Mutations in a nanobody directed at a DUF4258 domain-containing protein

The starting design was a 126-residue nanobody (VHH) modelled against a DUF4258 domain-containing protein. All structures and binding outcomes here are computed predictions, with no affinity measurements behind them. Residues are numbered sequentially along each chain, not by an antibody scheme.

Target sequence: MRFNYGPHALENLVERRLDRAWIERTVIDPDSTELDPNHPQRVRAYRVVPERDGRVLRVVYVPENGGCRIVTAFLDRGRRSRT

Starting design: EVQLVESGGGLVQPGGSLRLSCAASGFTFSDYLYIHWVRRAPGKGEELVARINLFFGKTYYADSVKGRFTISADISKNTAYLQMNSLRVEDTAVYYCARNSGGVFSRNSISGFDHWGQGTLVTVSS

Backbone model:
Amino acid sequence: MRFNYGPHALENLVERRLDRAWIERTVIDPDSTELDPNHPQRVRAYRVVPERDGRVLRVVYVPENGGCRIVTAFLDRGRRSRT
Amino acid sequence: EVQLVESGGGLVQPGGSLRLSCAASGFTFSDYLYIHWVRRAPGKGEELVARINLFFGKTYYADSVKGRFTISADISKNTAYLQMNSLRVEDTAVYYCARNSGGVFSRNSISGFDHWGQGTLVTVSS
Repeated sequence: MRFNYGPHALENLVERRLDRAWIERTVIDPDSTELDPNHPQRVRAYRVVPERDGRVLRVVYVPENGGCRIVTAFLDRGRRSRT
Repeated sequence: EVQLVESGGGLVQPGGSLRLSCAASGFTFSDYLYIHWVRRAPGKGEELVARINLFFGKTYYADSVKGRFTISADISKNTAYLQMNSLRVEDTAVYYCARNSGGVFSRNSISGFDHWGQGTLVTVSS
């Protein structure tokens, strides 16, 4: 499985102190997903990050042969349940 | 036409094993999809038994079957399997395979299934 990080996603990693492992597990094993109505090739994946106070990580990616391309990632305090 | 056809059910004694198959046609397993095994015991509702994400290979199991059942898929044969070991009388049910798109998913729901098989009966009895 190959994860290809775009430039915006790399900026998100640094600015928001996100671990690649959290992003990758959110893509592989999400709590939920939804389609992006403006970009039908993109999937929005969501998963709770226990390491960050139970905040929900949102990852936007595009499935590709042999893996996926990560477009954006950020912690979404307003998404779903918080603990 | 999308079809899912289950097979491999039958009568088995407690402690026995069965392997169920789910043969798919009208689509390929290489797509971004989930395959599920769901069972319906007589007079009871539907229970999600196992799930596999075909694109990433991640599996899930109901607590009632964890450690006894194994879901798998053979992409080249377009077929999913459920290996059932250490069977118990309470595993008696009609077993269905079903699919849904990976683009609309929720971990704890069987909502969004777009195709189901007709089921195969498993009876566990002395």

The binder met the target mainly through CDR2 and CDR3. In CDR2, F55 lay against target P63 and G67, F56 covered target M1, V27 and I28, and K58 and Y60 met target D29. In CDR3, G103, F105 and R107 ran along the target strand that begins at D31 and hydrogen-bonded to it.

The first variant was F105L. Binder F105 had rested across target P30, D31, S32 and T33, pairing its backbone with that of T33. The mutation was expected to weaken binding greatly. No reliable pose emerged, and leucine probably could not replace the broad aromatic face on this stretch. The starting design was kept.

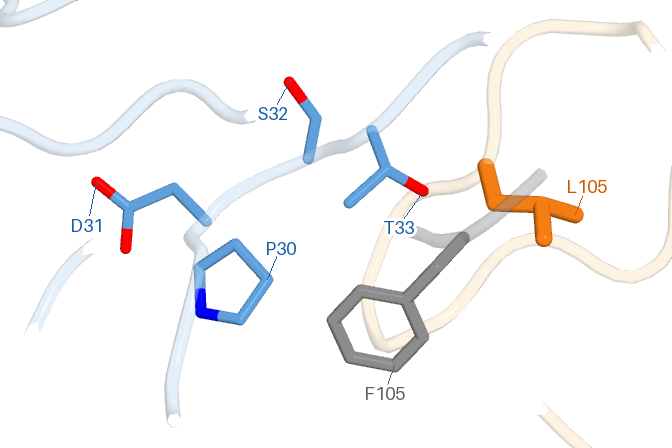
F105L beside target P30, D31, S32 and T33, with the old side chain in gray, the new one in orange and target residues in blue. These views use one predicted model apiece and draw its polar contacts as dashes; some don't hold up in repeat predictions, and the text doesn't count them.

R107N replaced a CDR3 arginine that formed salt bridges with target D29 and D31 and hydrogen-bonded to the backbone from D29 to D31. In the prediction, it appeared detrimental to binding and was dropped. The binder's placement was uncertain, but a short, neutral asparagine would lack both the reach and the charge suited to this acidic patch.

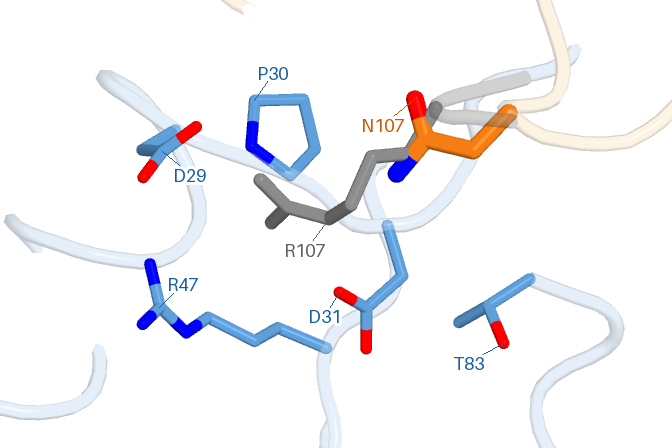
R107N with target D29, P30, D31, R47 and T83.

Y34V changed a CDR1 tyrosine that only grazed target P30. With valine there, engagement with the target was predicted to be impaired, so tyrosine stayed. The variant had no dependable pose, and so slight an original contact did not explain the loss. The ring may have supported the neighboring binder loops.

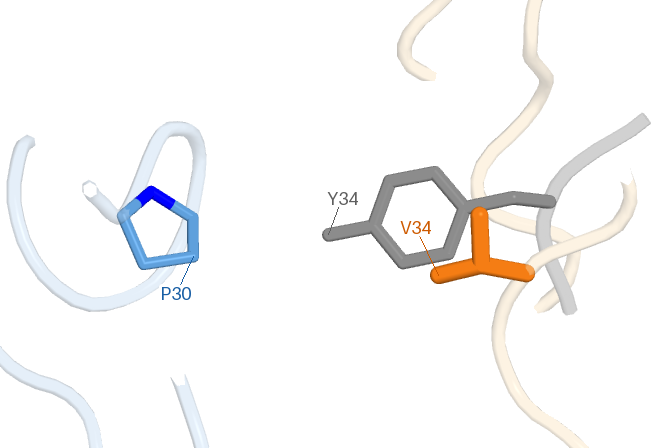
Y34V next to target P30.

N53T and F105S were made together. Binder N53, in CDR2, had brushed target I28, while F105 covered target P30 through T33. Given this pair, the binder was expected to bind far worse, and neither was kept. The complex could not be modelled with confidence. Loss of the ring was a plausible cause after F105L, though this variant did not separate the mutations.

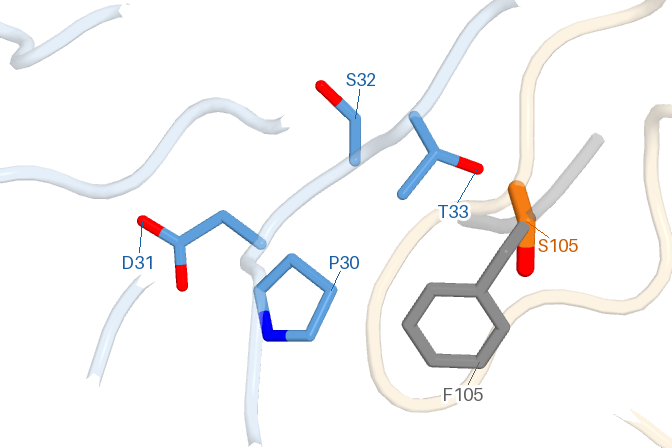
F105S with target P30, D31, S32 and T33.

G103L added a side chain to a CDR3 glycine whose backbone hydrogen-bonded to target T33. It made little difference to predicted binding and was not adopted. The bond survived, the leucine met target L35, and binder N108 gained contact with target T83. The site evidently had room for leucine, but the extra packing brought no clear benefit.

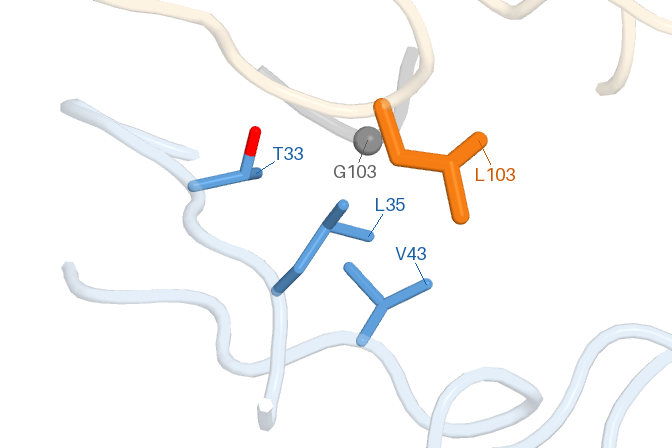
G103L with target T33, L35 and V43.

The next variant combined F56W, at the binder ring covering target M1, V27 and I28, with F105L, at the ring over target P30 through T33. Bearing both substitutions, the binder was predicted to bind much less strongly, and the pair was discarded. No trustworthy pose was found. F105L alone had caused a large loss, so little could be inferred about tryptophan at 56.

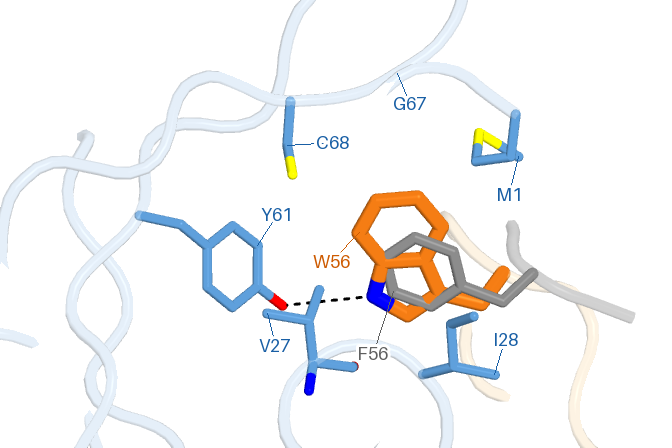
F56W among target M1, V27, I28, Y61, G67 and C68.

R107H put histidine in place of the binder arginine that bridged target D29 and D31. It was expected to weaken binding and was set aside. Its contacts could not be assigned, but histidine is shorter and mostly uncharged at neutral pH, which likely made it a poor partner for the aspartates.

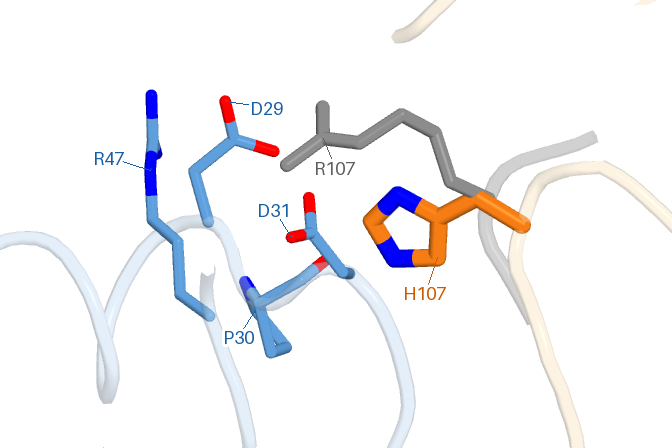
R107H with target D29, P30, D31 and R47.

R107Y exchanged the same salt-bridging arginine for a large aromatic residue. In the model it appeared severely detrimental to binding, and arginine was retained. No clear binding mode emerged. Tyrosine removed the positive charge, and its rigid bulk may also have fitted worse than asparagine or histidine.

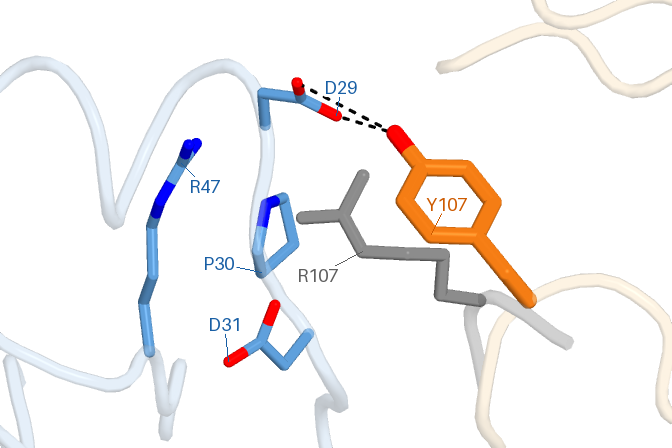
R107Y with target D29, P30, D31 and R47.

S106D altered the CDR3 serine between F105 and R107, which lightly touched target D31 and S32. With this mutation, engagement was predicted to be preserved, and the starting design remained the best design so far. The aspartate made the same glancing contacts, perhaps staying far enough from the target's acidic groups to avoid much repulsion.

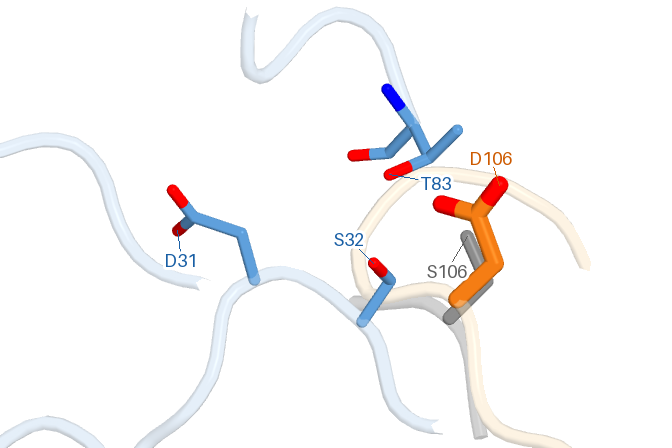
S106D near target D31, S32 and T83.

G102I placed a branched hydrophobic side chain on a CDR3 glycine with no consistent target contact. Given this mutation, the binder was expected to bind better. The isoleucine only skimmed target L35, but binder Y32 in CDR1 now lay against target L35 and P63 and hydrogen-bonded to the backbone of Q41. The benefit may have been indirect, through a less flexible CDR3 or a shift in how the loops sat. This variant became the best design so far.

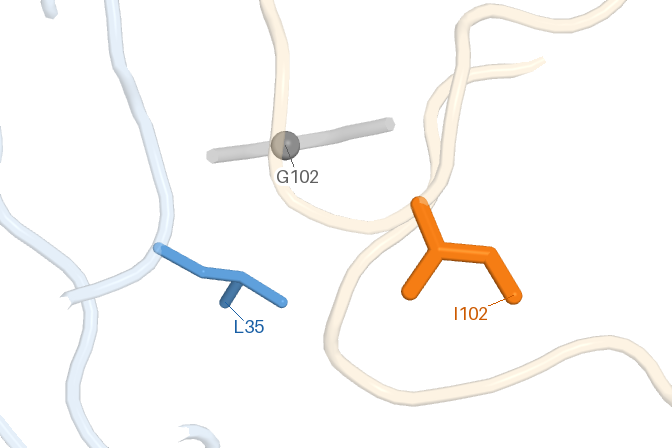
G102I near target L35, with the old binder laid onto the new pose.

On that background, S106D was paired with I110M, also in CDR3. Binder S106 had marginal contact with target D31 and S32, and I110 had no lasting contact. Together they made the binder's predicted binding better, and both were carried forward with G102I. Neither position gained contacts, which left the improvement unexplained. S106D had been neutral on the earlier background, but I110M was not tested alone, so the credit went to the pair.

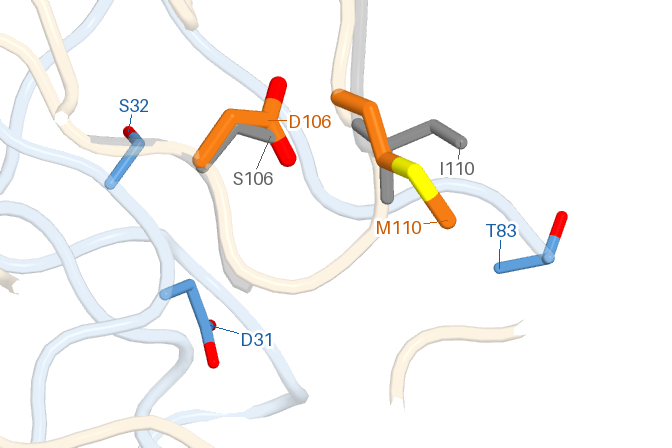
S106D and I110M with target D31, S32 and T83.

S101P introduced proline at a CDR3 position that did not steadily touch the target. Bearing it, the binder was computed to bind with about the same strength, and serine was kept. The proline also stayed off the target, while binder Y32 lost its packing with target L35 and its bond to Q41. That suggested those Y32 contacts were dispensable.

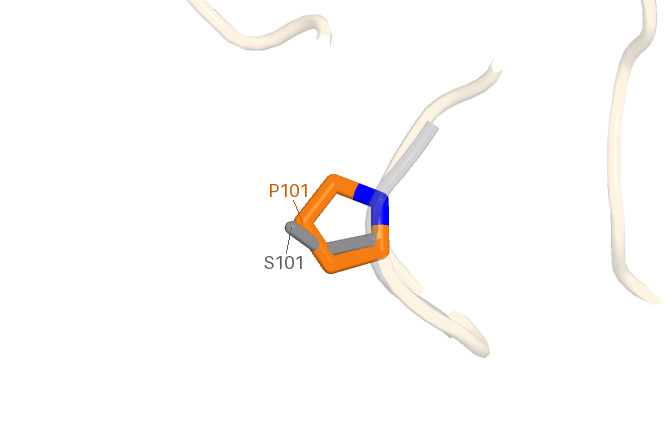
S101P, with no target residue close enough to be drawn.

Y34M and F105T together replaced the binder tyrosine at the edge of target P30 and the phenylalanine spanning target P30 through T33. They were expected to weaken binding sharply and were not retained. The pose was unresolved. Both positions had already been sensitive to losing a ring, so either mutation could have contributed.

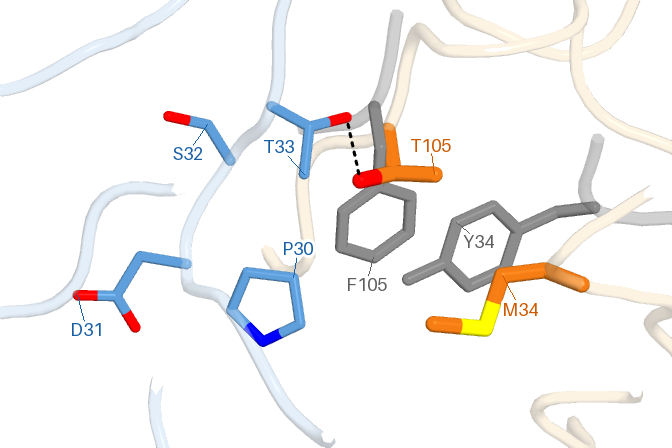
F105T and Y34M with target P30, D31, S32 and T33.

F105S was then made alone on the best design so far, removing the ring that lay over target P30 through T33. It appeared highly detrimental to predicted binding and was rejected. Serine kept the backbone pairing with target T33 and added side-chain hydrogen bonds to it, but the ring's packing was gone. Binder D106 gained contact with target S32, and binder Y32 lost target L35. The extra polar contacts apparently could not make up for the surface that phenylalanine had buried.

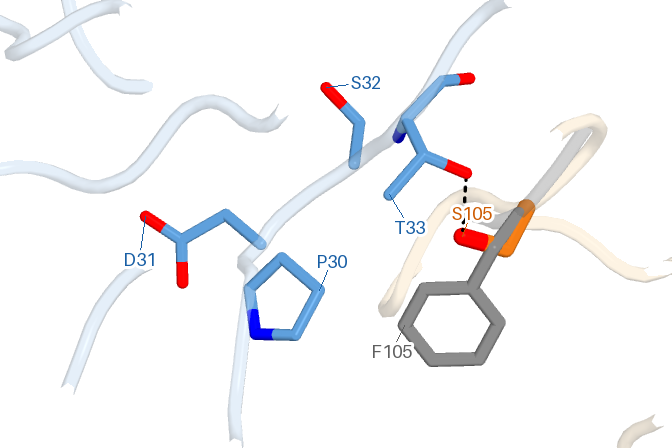
F105S beside target P30, D31, S32 and T33.

F55M was combined with G103L. In the best design so far, binder F55 touched target M1, P63 and G67, and the G103 backbone bonded to target T33 and E34. With both mutations, engagement was predicted to stay about level, and neither was adopted. M55 kept only target P63. L103 held the bond to target T33, paired with the backbone of L35 instead of E34, and met V43. Binder I102 gained contacts with target T33 and V43, while binder D31 lost target P63 and binder Y32 lost its L35 packing and Q41 bond. Gains along the strand may have offset the losses elsewhere.

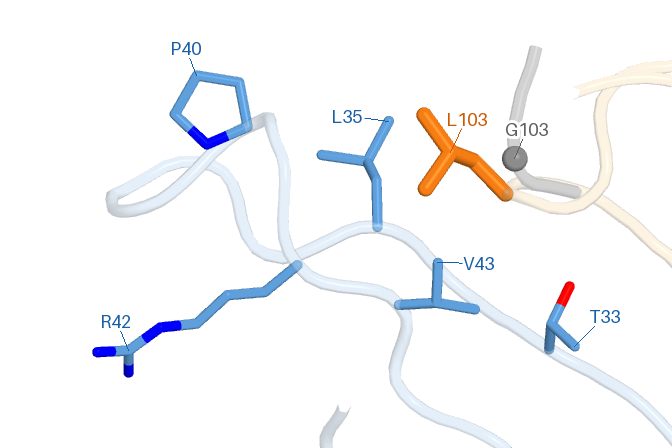
G103L with target T33, L35, P40, R42 and V43.

R107H was repeated on the current background, where the arginine still formed salt bridges with target D29 and D31. Given histidine, the binder was again expected to bind worse, so arginine stayed. H107 kept the backbone pairing and packing with target D31 but lost the salt bridges and the bonds to the D29 and P30 backbone. Binder I102 and G103 gained backbone bonds to target T33 and L35, respectively, while CDR1 lost contacts with target P63, L35 and Q41. Similar shifts had been tolerated in the preceding variant, which pointed to the arginine's charge and reach as the likely difference.

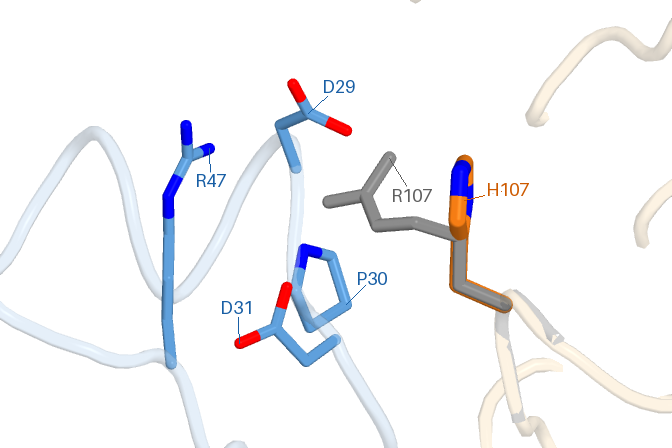
R107H beside target D29, P30, D31 and R47.

K58H and F105E changed the CDR2 lysine resting on target D29 and the CDR3 ring covering target P30 through T33. The pair made modelled binding far worse and was abandoned. The binder could not be placed reliably. Losing the ring, adding a negative charge and removing a positive one could all have been unfavorable against this acidic stretch, but their effects could not be separated.

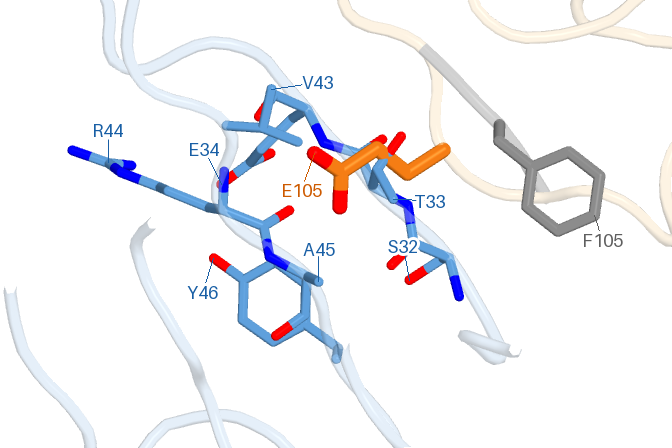
F105E with target S32, T33, E34, V43, R44, A45 and Y46, the variant laid onto the earlier design's pose.

Y32P replaced the CDR1 tyrosine that touched target L35, Q41, V43 and P63 and hydrogen-bonded to the Q41 backbone. Bearing proline, the binder was predicted to bind more strongly, and the mutation was kept. P32 made no persistent target contact, and binder D31 lost target P63. However, binder F56 gained target C68, and I102 and G103 gained backbone bonds to target T33 and L35. Removing the tyrosine may have let CDR2 and CDR3 settle more closely. Those backbone bonds had also appeared in variants that did not improve, so they were at most a partial explanation.

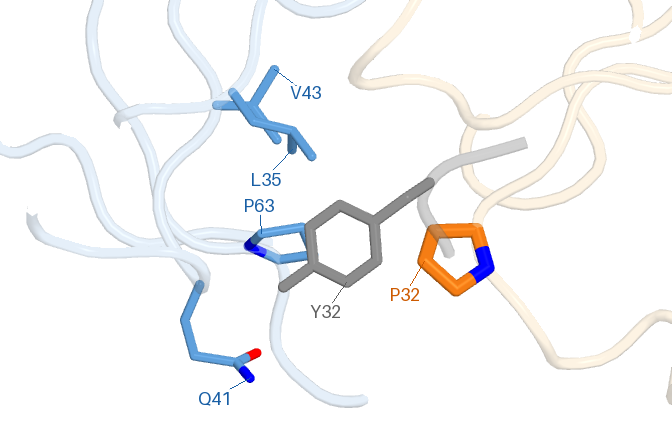
Y32P with target L35, Q41, V43 and P63.

The best design overall carried Y32P, G102I, S106D and I110M. It was predicted to bind far better than the starting design, and its interface was modelled with confidence.

Final design: EVQLVESGGGLVQPGGSLRLSCAASGFTFSDPLYIHWVRRAPGKGEELVARINLFFGKTYYADSVKGRFTISADISKNTAYLQMNSLRVEDTAVYYCARNSIGVFDRNSMSGFDHWGQGTLVTVSS

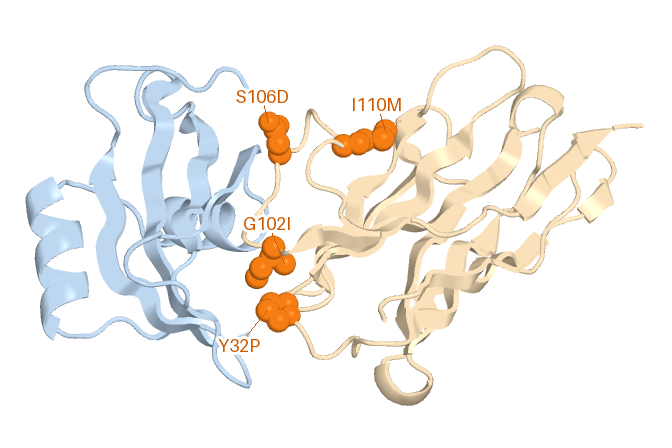
The whole final complex, with the target in pale blue, the binder in pale orange and the side chains that differ from the start as orange spheres.

Against this target, the predictions favored a CDR3 backbone hydrogen-bonded along the target strand from D31 to L35, anchored by phenylalanine at binder position 105 and arginine at 107. The ring covered target P30 through T33, and the long, positive side chain kept its salt bridge to target D31 in the final design. CDR2 supplied a neighboring hydrophobic patch, with F55 on target P63 and G67 and F56 on target M1, V27, I28, Y61 and C68, flanked by K58 on target I28 and D29. None of those CDR2 residues was mutated alone, so their exact requirements remained uncertain.

The predicted gains came from around these anchors: isoleucine at binder position 102, which ended up against target Y61, proline at 32, and aspartate at 106 together with methionine at 110. The predictions disfavored smaller, polar or acidic replacements for binder F105, uncharged replacements for R107, and valine in place of Y34. Added contacts alone were a poor guide, since leucine at 103 made more without a predicted gain, while proline at 32 gave up contacts and improved predicted binding.